# Shaping a minibinder for holo-[acyl-carrier-protein] synthase

A lysine stands out on one helix of the target, a long, positively charged side chain near strands rich in isoleucine. The target is bacterial holo-[acyl-carrier-protein] synthase, and the binder is a 63-residue miniprotein. All structures and outcomes here are computed predictions, untested by experiment.

Target sequence: MRRVCYNNTIMTVKGIGIDIAETKRFFPFSKDRENRFLVSNFSKGELDYCFSFHDPTEHLAGTFAAKEAVVKAIGNQKLLQSTIEIRREKSGMPSVWIANKKQKSIFISISHTKDIATSIAIQQK

Starting design: GYEIAKAIPVEIRINGKWYPGLLLFLKDGRILVKPLDKKIKMKPIELKLNKELRKIVLELFLQ

The predicted pose of the binder on its target:
């Protein structure tokens, strides 16, 4: 009998989302954290994190890709990526928050280079 | 080059649009994402997964 053992629990996957964003889309916004696109699509906490880097471009792209991946994993057509907040722990590990509540059943990974940001999101049952 | 152990069809969102693609599990343990649309000139991209997420993905797709 096969079982998936994750943190000593049996796990089921309800949804998956994969998003790719070209980092160059975010370069025009990287010079002004008050830019309308940024303020409309990112939380203050997300912008604080991204702009803590010398060049925020890759981090903006990675954060955006993560929010889009989460939307797909949840599968709710009415859910907007702007309502999803990606927070980073001291370790750098990302976590997903919606309506100021941590989503313990959603797992994400974010990767980026100079050119490409990618994210995969998994919604557990 | 790389050697593919398994390829799984997936939907990939690129710059706000949906495309067919493949999730590629390589024999060397890497996991790549590859768009299938001919107009997408993007090399396959490696997914960098933490230990816990990697375990989930492998169980889901490589049973």
């Amino acid at each position: 009998m096969r079982r998936v053992c994750y943190n000593n629990t049996i796990m089921t996957v309800k949804g998956i989302g994969i998003d790719i964003a070209e980092t160059k889309r975010f370069f025009p916004f990287s010079k002004d954290r008050e830019n309308r696109f940024l303020v409309s699509n990112f939380s203050k906490g997300e912008l604080d994190y991204c702009f803590s880097f010398h060049d925020p471009t890759e981090h903006l792209a990675g954060t955006f890709a993560a929010k889009e991946a989460v939307v797909k994993a949840i599968g709710n057509q009415k859910l907007l990526q702007s309502t999803i907040e990606i927070r980073r722990e001291k370790s750098g590990m990302p976590s997903v928050w919606i309506a100021n509540k941590k989503q313990k059943s959603i797992f994400i990974s974010i990767s980026h280079t100079k050119d490409i940001a990618t994210s995969i999101a998994i919604q557990q049952k | 080059g790389y050697e593919i152990a398994k390829a799984i069809p997936v939907e990939i969102r690129i710059n706000g649009k949906w495309y067919p693609g493949l999730l590629l599990f390589l024999k060397d343990g890497r996991i790549l994402v590859k768009p299938l649309d001919k107009k997408i000139k993007m090399k396959p991209i490696e997914l960098k997964l933490n230990k816990e997420l990697r375990k989930i993905v492998l169980e889901l797709f490589l049973q």

Each candidate is made from the working design, the best so far, and compared with it. Target residues are always marked as such; all others belong to the binder.

## The binder's loops, first strand and helix

How would you characterise binding after I45→L + L47→K? Both are loop positions, with no contacts to assign because the starting design has no reliable placement on the target.

Prediction: Impaired. The binder remains unplaced, so contacts cannot explain the cost of reshaping one hydrophobic side chain and giving another position a charge.

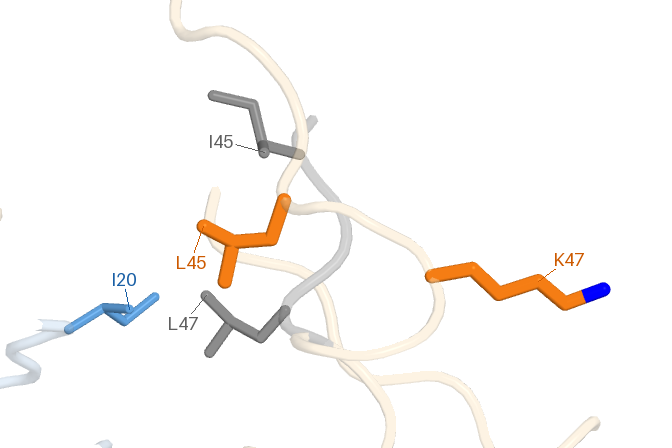
I45→L + L47→K near target I20, with the old binder laid onto the new pose, old side chains in gray, new ones in orange and target residues in blue. These views use one predicted model apiece and draw its polar contacts as dashes; some don't hold up in repeat predictions, and the text doesn't count them.

True or false: E11→Q + R13→Y + L49→F costs the binder some binding? These substitutions remove two charges from the first strand and enlarge a loop residue.

Prediction: True, binding is lost. No dependable pose emerges to show which change is responsible.

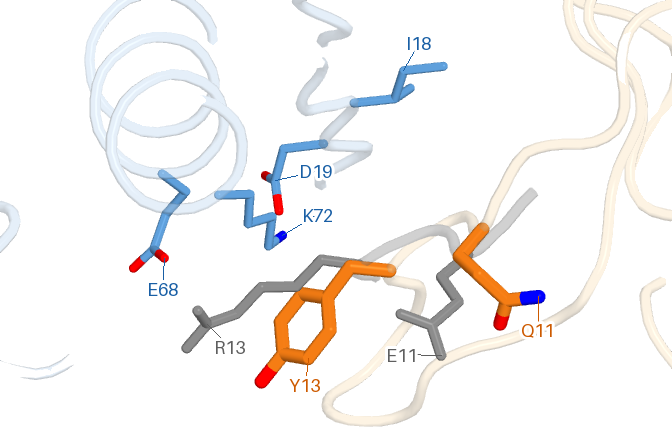
R13→Y + E11→Q with target I18, D19, E68 and K72.

What does D28→E + K43→D + N50→T do to binding? All three sit in loops, where they lengthen an acid, reverse a charge and exchange an amide for a hydroxyl.

Prediction: Nothing notable; binding holds about steady. Placement stays uncertain, and the starting design is kept.

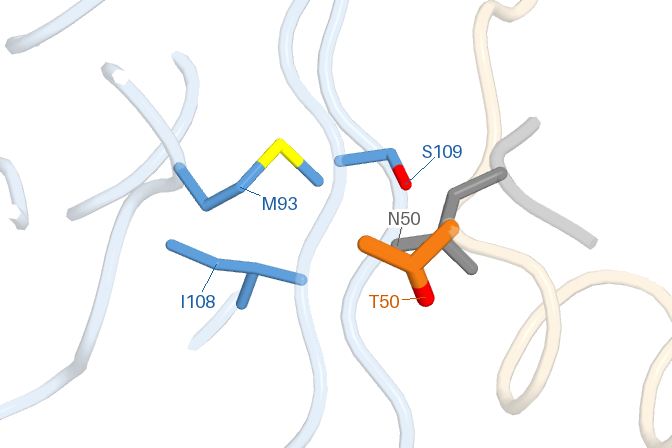
N50→T with target M93, I108 and S109.

Weaker or stronger: the binder with L53→N + I56→W? One hydrophobic helix residue becomes polar, and another much bulkier.

Prediction: Weaker. The helix may lose a well-fitting hydrophobic face, though without a settled pose this is conjecture.

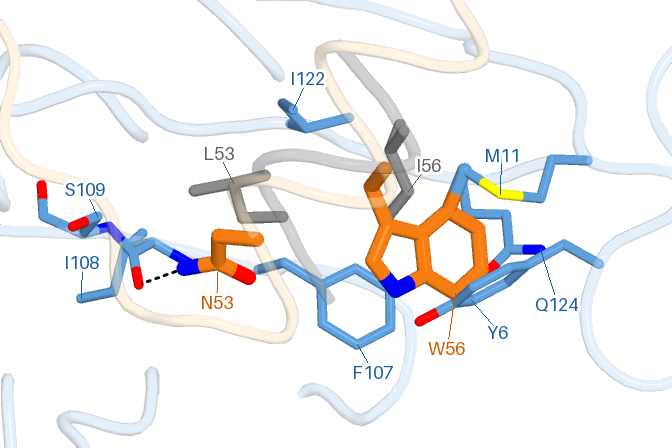
I56→W + L53→N with target Y6, M11, F107 and I122.

How does binding fare with E11→F + N15→W + K55→L? Polar residues in the first strand, a loop and the helix all turn hydrophobic.

Prediction: It is impaired. The extra hydrophobic surface brings no convincing placement, and the cause remains open.

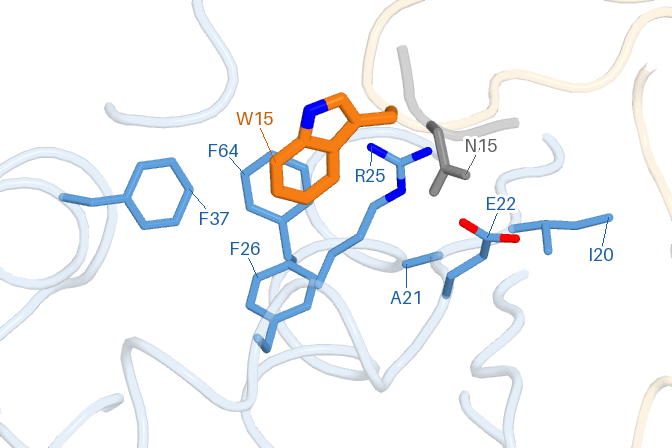
N15→W with target I20, E22, R25 and F26.

True or false: M42→P + E59→N reduces binding? Proline restricts a loop's backbone, while asparagine removes a charge from the helix.

Prediction: True. There are still no trustworthy contacts to interpret, and the starting sequence remains the working design.

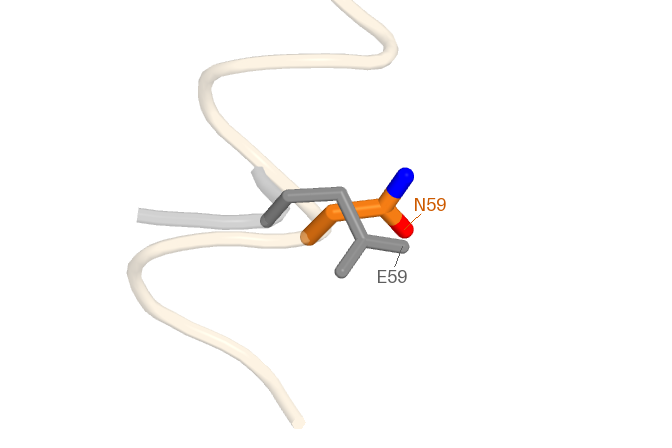
E59→N, with the old binder laid onto the new pose.

## Along the target's strands

What does I14→V + N50→T do to binding? The first substitution trims a strand residue and the second puts threonine in a loop; neither old residue has assignable contacts.

Prediction: It strengthens binding, and both substitutions are carried forward. The binder now has a defined placement, with V14 against target I20 and T50 grazing target I108 and S109. N50→T made no evident difference with its earlier partners, so neither substitution can take the credit alone.

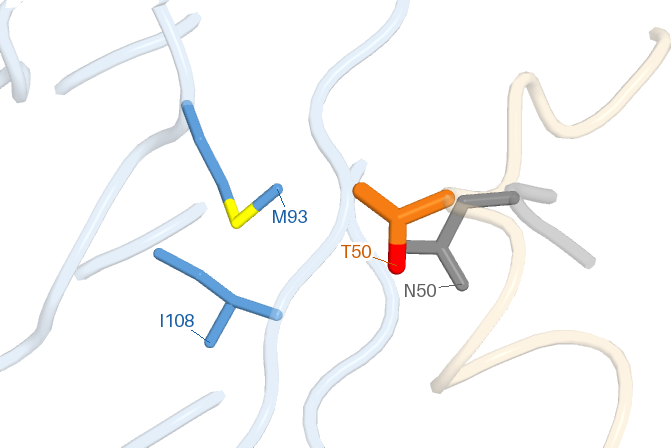
N50→T with target M93 and I108.

Weaker or stronger: the binder with M42→N + T50→M? Loop residue M42 rests on target I20 and I116, while T50 lightly touches target I108 and S109.

Prediction: Far weaker, and the pose becomes uncertain again. Asparagine is probably a poor partner for two isoleucines, and methionine may not fit where the compact threonine does. Either could account for the loss.

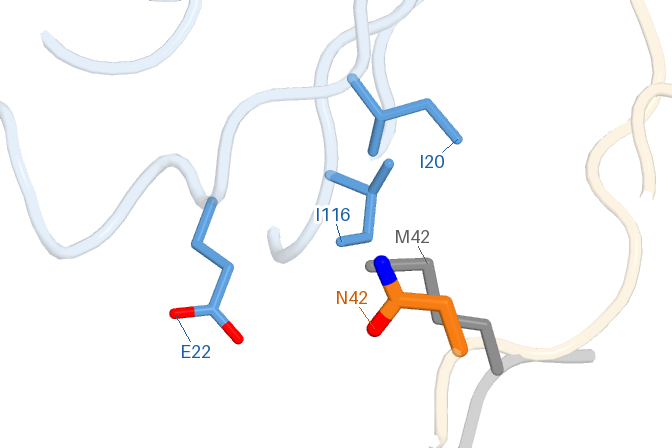
M42→N with target I20, E22 and I116.

## The target's lysine and hydrophobic patches

How would you characterise binding after W18→D + K43→D + L60→M? W18, in the second strand, lies against target K72. Loop residue K43 and helix residue L60 have no lasting contact with the target.

Prediction: Improved, making this the working design. D18 keeps the contact with target K72 and adds a salt bridge, while M60 reaches target R2, V4 and V13. E11 and R13 also meet target K72, although N15 loses its hydrogen bonds to target I20 and E22. Charge pairing and methionine's flexible reach are both plausible contributors.

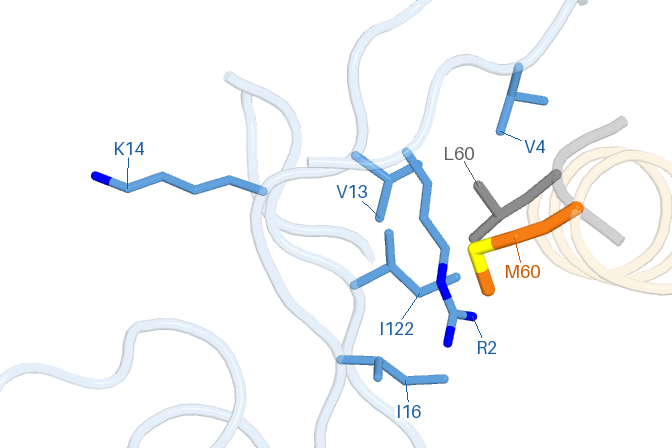
L60→M with target R2, V4, V13 and I16.

True or false: L49→M + T50→S + L53→Y costs some binding? In the loop, L49 brushes target S109 and I120, and the T50 backbone hydrogen-bonds to target S109. Helix residue L53 nestles among target F107, I108, S109, I120 and I122.

Prediction: True, and the candidate is set aside. M49 leans on target S109, but S50 has no persistent contact. Y53 keeps target F107 and I108 and reaches target M93 and P94, hydrogen-bonding to the latter's backbone, while leaving target S109, I120 and I122. Tyrosine may be too large for leucine's place, though the lost loop hydrogen bond could matter too.

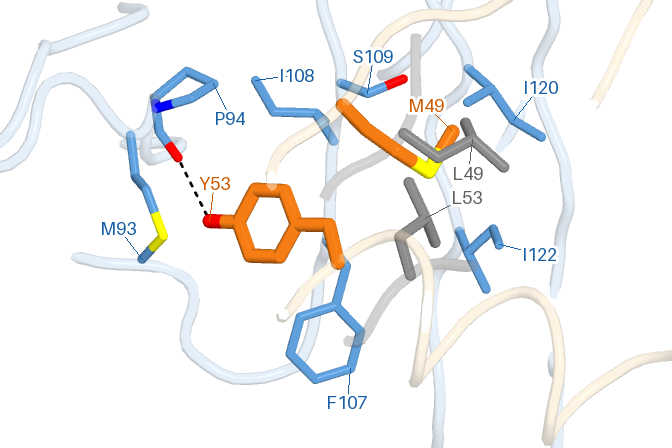
L53→Y + L49→M with target M93, P94, F107, S109 and I122.

What does V14→I + I45→V + E52→K do to binding? Strand residue V14 touches target I20, loop residue I45 covers target I20, I116 and T118, and helix residue E52 lies against target Y6 and F107.

Prediction: It strengthens binding, and all three are kept, restoring the original I14. That residue only skims target D19 and I20, V45 retains target I116 and T118, and K52 meets the same two aromatic rings. Lysine may suit those rings better than glutamate does, but the contacts offer no clear explanation for the gain.

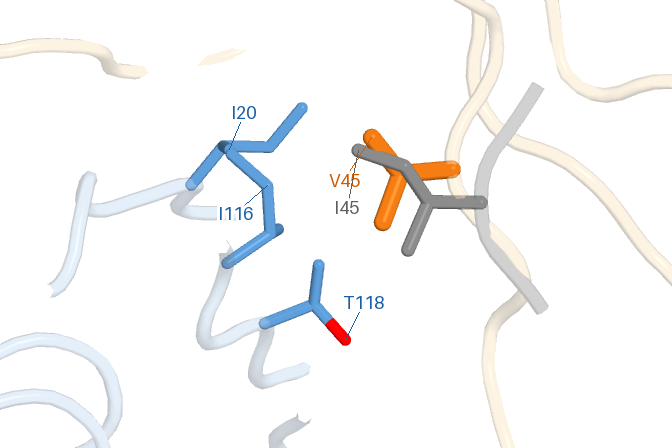
I45→V with target I20, I116 and T118.

## Where binder and target strands pair

Weaker or stronger: the binder with R13→S + P35→Y? R13 forms backbone-to-backbone hydrogen bonds with target I18 and I20. It also lies against target D19, E68 and K72, forming a salt bridge with the glutamate despite the lysine's nearby positive charge. P35, in the third strand, just reaches target I20.

Prediction: Far weaker, with a shifted pose. S13 keeps the backbone pairing and hydrogen-bonds to target D19, Y35 rests on target I20, and N15 regains its hydrogen bonds. However, the bridge to target E68 disappears, E11 and D18 no longer pack against target K72, and T50 loses its bond to target S109. These losses seem to outweigh the new contacts.

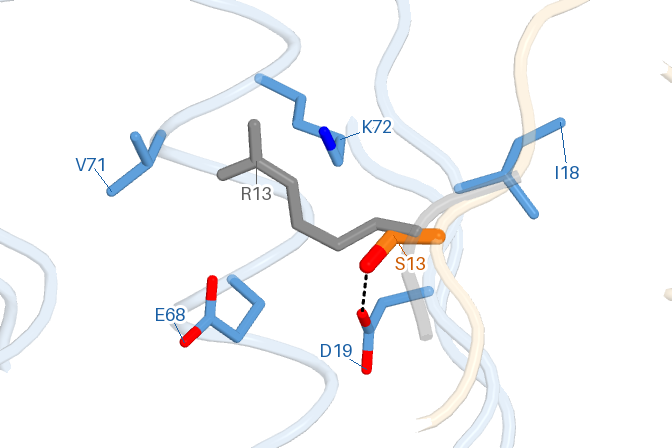
R13→S with target I18, D19, E68, V71 and K72.

How does binding fare with R13→A + L23→F? R13 again starts with its strand pairing and its bridge to target E68, while L23, in the second strand, touches target I18.

Prediction: It is severely impaired. A13 preserves the backbone bonds and F23 still meets target I18, but position 13 loses target E68 and K72. Both candidates that shorten R13 fare badly, suggesting that its long, charged side chain matters beyond the strand pairing, although each carries a second substitution.

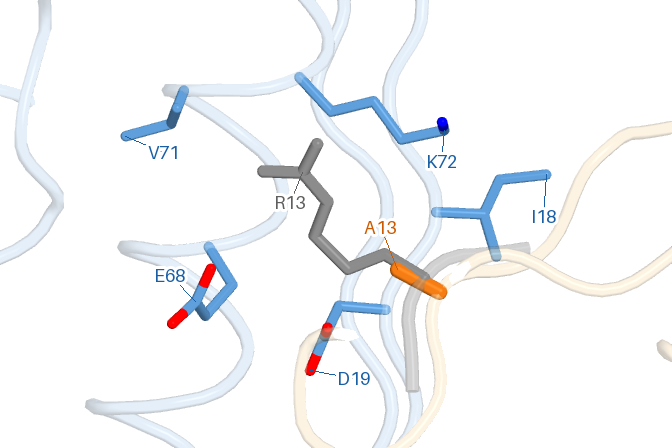
R13→A with target I18, D19, E68, V71 and K72.

True or false: I12→V + G21→A costs the binder some binding? I12, in the first strand, sits against target I20; G21, in the second, has no regular target partner.

Prediction: False; it gains binding, and both substitutions join the working design. V12 touches target I18 as well as I20, and V45 picks up target I20, although V10 leaves target I18 and I56 leaves target I122. A21 stays clear of the target. Valine may fit the isoleucines more neatly, or replacing glycine may steady the binder's own strand.

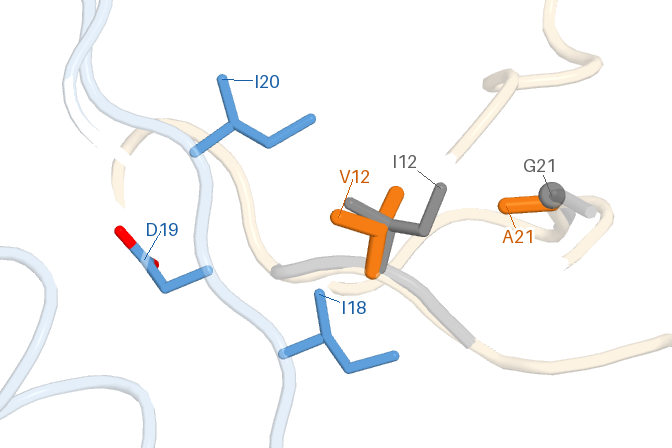
I12→V + G21→A with target I18, D19 and I20.

## The outlying loop and the helix face

What does K38→P + K39→E do to binding? Neither loop lysine makes sustained contact with the target.

Prediction: Little; binding stays about the same, and the working design is unchanged. The new residues also lie away from the interface, which probably explains why a stiffer backbone and a reversed charge are tolerated.

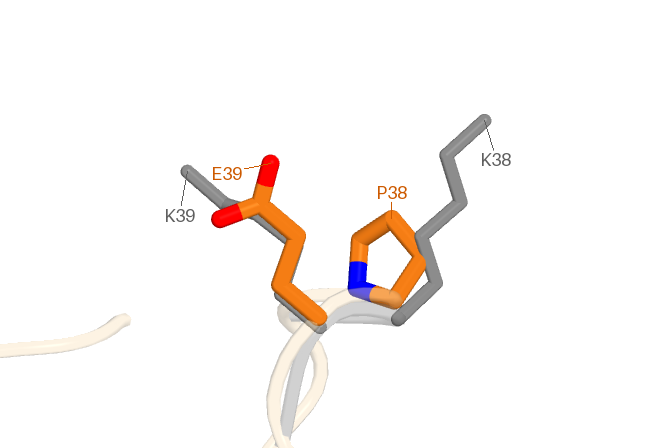
The binder's K38→P + K39→E substitutions.

Weaker or stronger: the binder with I14→V + P35→A + F61→V? I14 skims target D19 and I20, P35 now has no consistent contact, and helix residue F61 rests on target I16.

Prediction: Weaker. Contacts at positions 14 and 35 are unchanged, but V61 falls short of target I16. Losing the ring's reach is a likely cause, apparently not offset by M42 meeting target I116 and Q63 meeting target R2. I14→V has now appeared in both a gain and a loss, a reminder not to judge one substitution by its group.

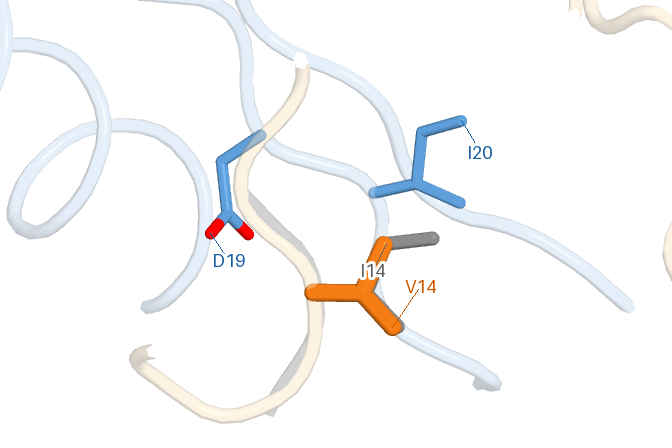
I14→V with target D19 and I20.

How would you characterise binding after D18→M + L53→G + K55→N? D18 forms a salt bridge with target K72. On the helix, L53 contacts target F107, I108, S109 and I122, and K55 leans on target Y6.

Prediction: Greatly impaired, with no reliable pose left. Methionine cannot form the salt bridge, glycine removes a hydrophobic side chain and tends to destabilise helices, and asparagine has less reach than lysine. Any of these could contribute.

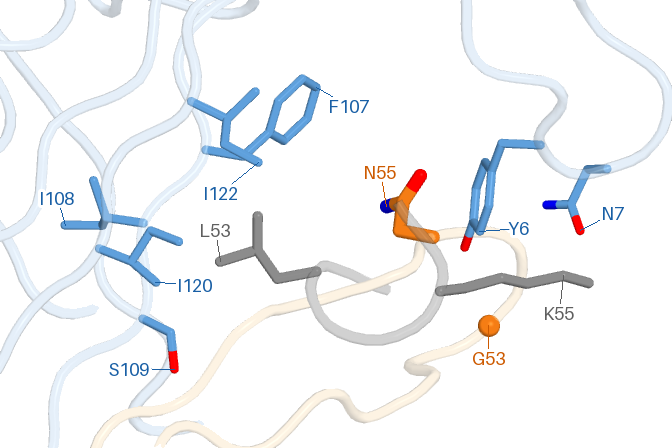
L53→G + K55→N laid onto the earlier design's pose, with target Y6, F107, I108, S109 and I122.

## The whole interface

The best design is the one reached with I12→V + G21→A, which also carries W18→D + K43→D + I45→V + N50→T + E52→K + L60→M. It is predicted to bind far better than the start, with a confidently modelled interface.

Final design: GYEIAKAIPVEVRINGKDYPALLLFLKDGRILVKPLDKKIKMDPVELKLTKKLRKIVLEMFLQ

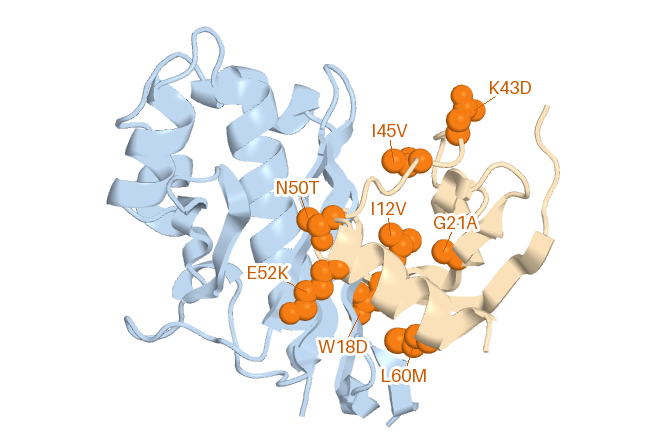
The final complex, with the target in pale blue, the binder in pale orange and side chains that differ from the start as orange spheres.

The predictions favor a binder strand that pairs with the backbone of target I18 and I20 and matches the charges nearby. That means arginine at position 13 for target E68, and acids at 11 and 18 for target K72. Polar N15 adds a hydrogen bond to target R25.

Around this pairing, they favor aliphatic side chains: V12, M42, V45 and L47 together cover target I18, I20, I116 and T118, while the backbones of K48 and T50 hydrogen-bond to target S109. On the helix, the favored design sets leucine at 53 against target F107 and I122, and long lysines at 52 and 55 against target Y6. Hydrophobic I56, M60 and F61 reach target M11, V13 and I16, respectively.

The predictions argue against shortening R13 or F61, removing the charge at 18, making 42 polar, replacing T50 with serine or methionine, or exchanging L53 for a tiny, polar or bulky aromatic residue. Because every candidate combines substitutions, each of these preferences remains an inference.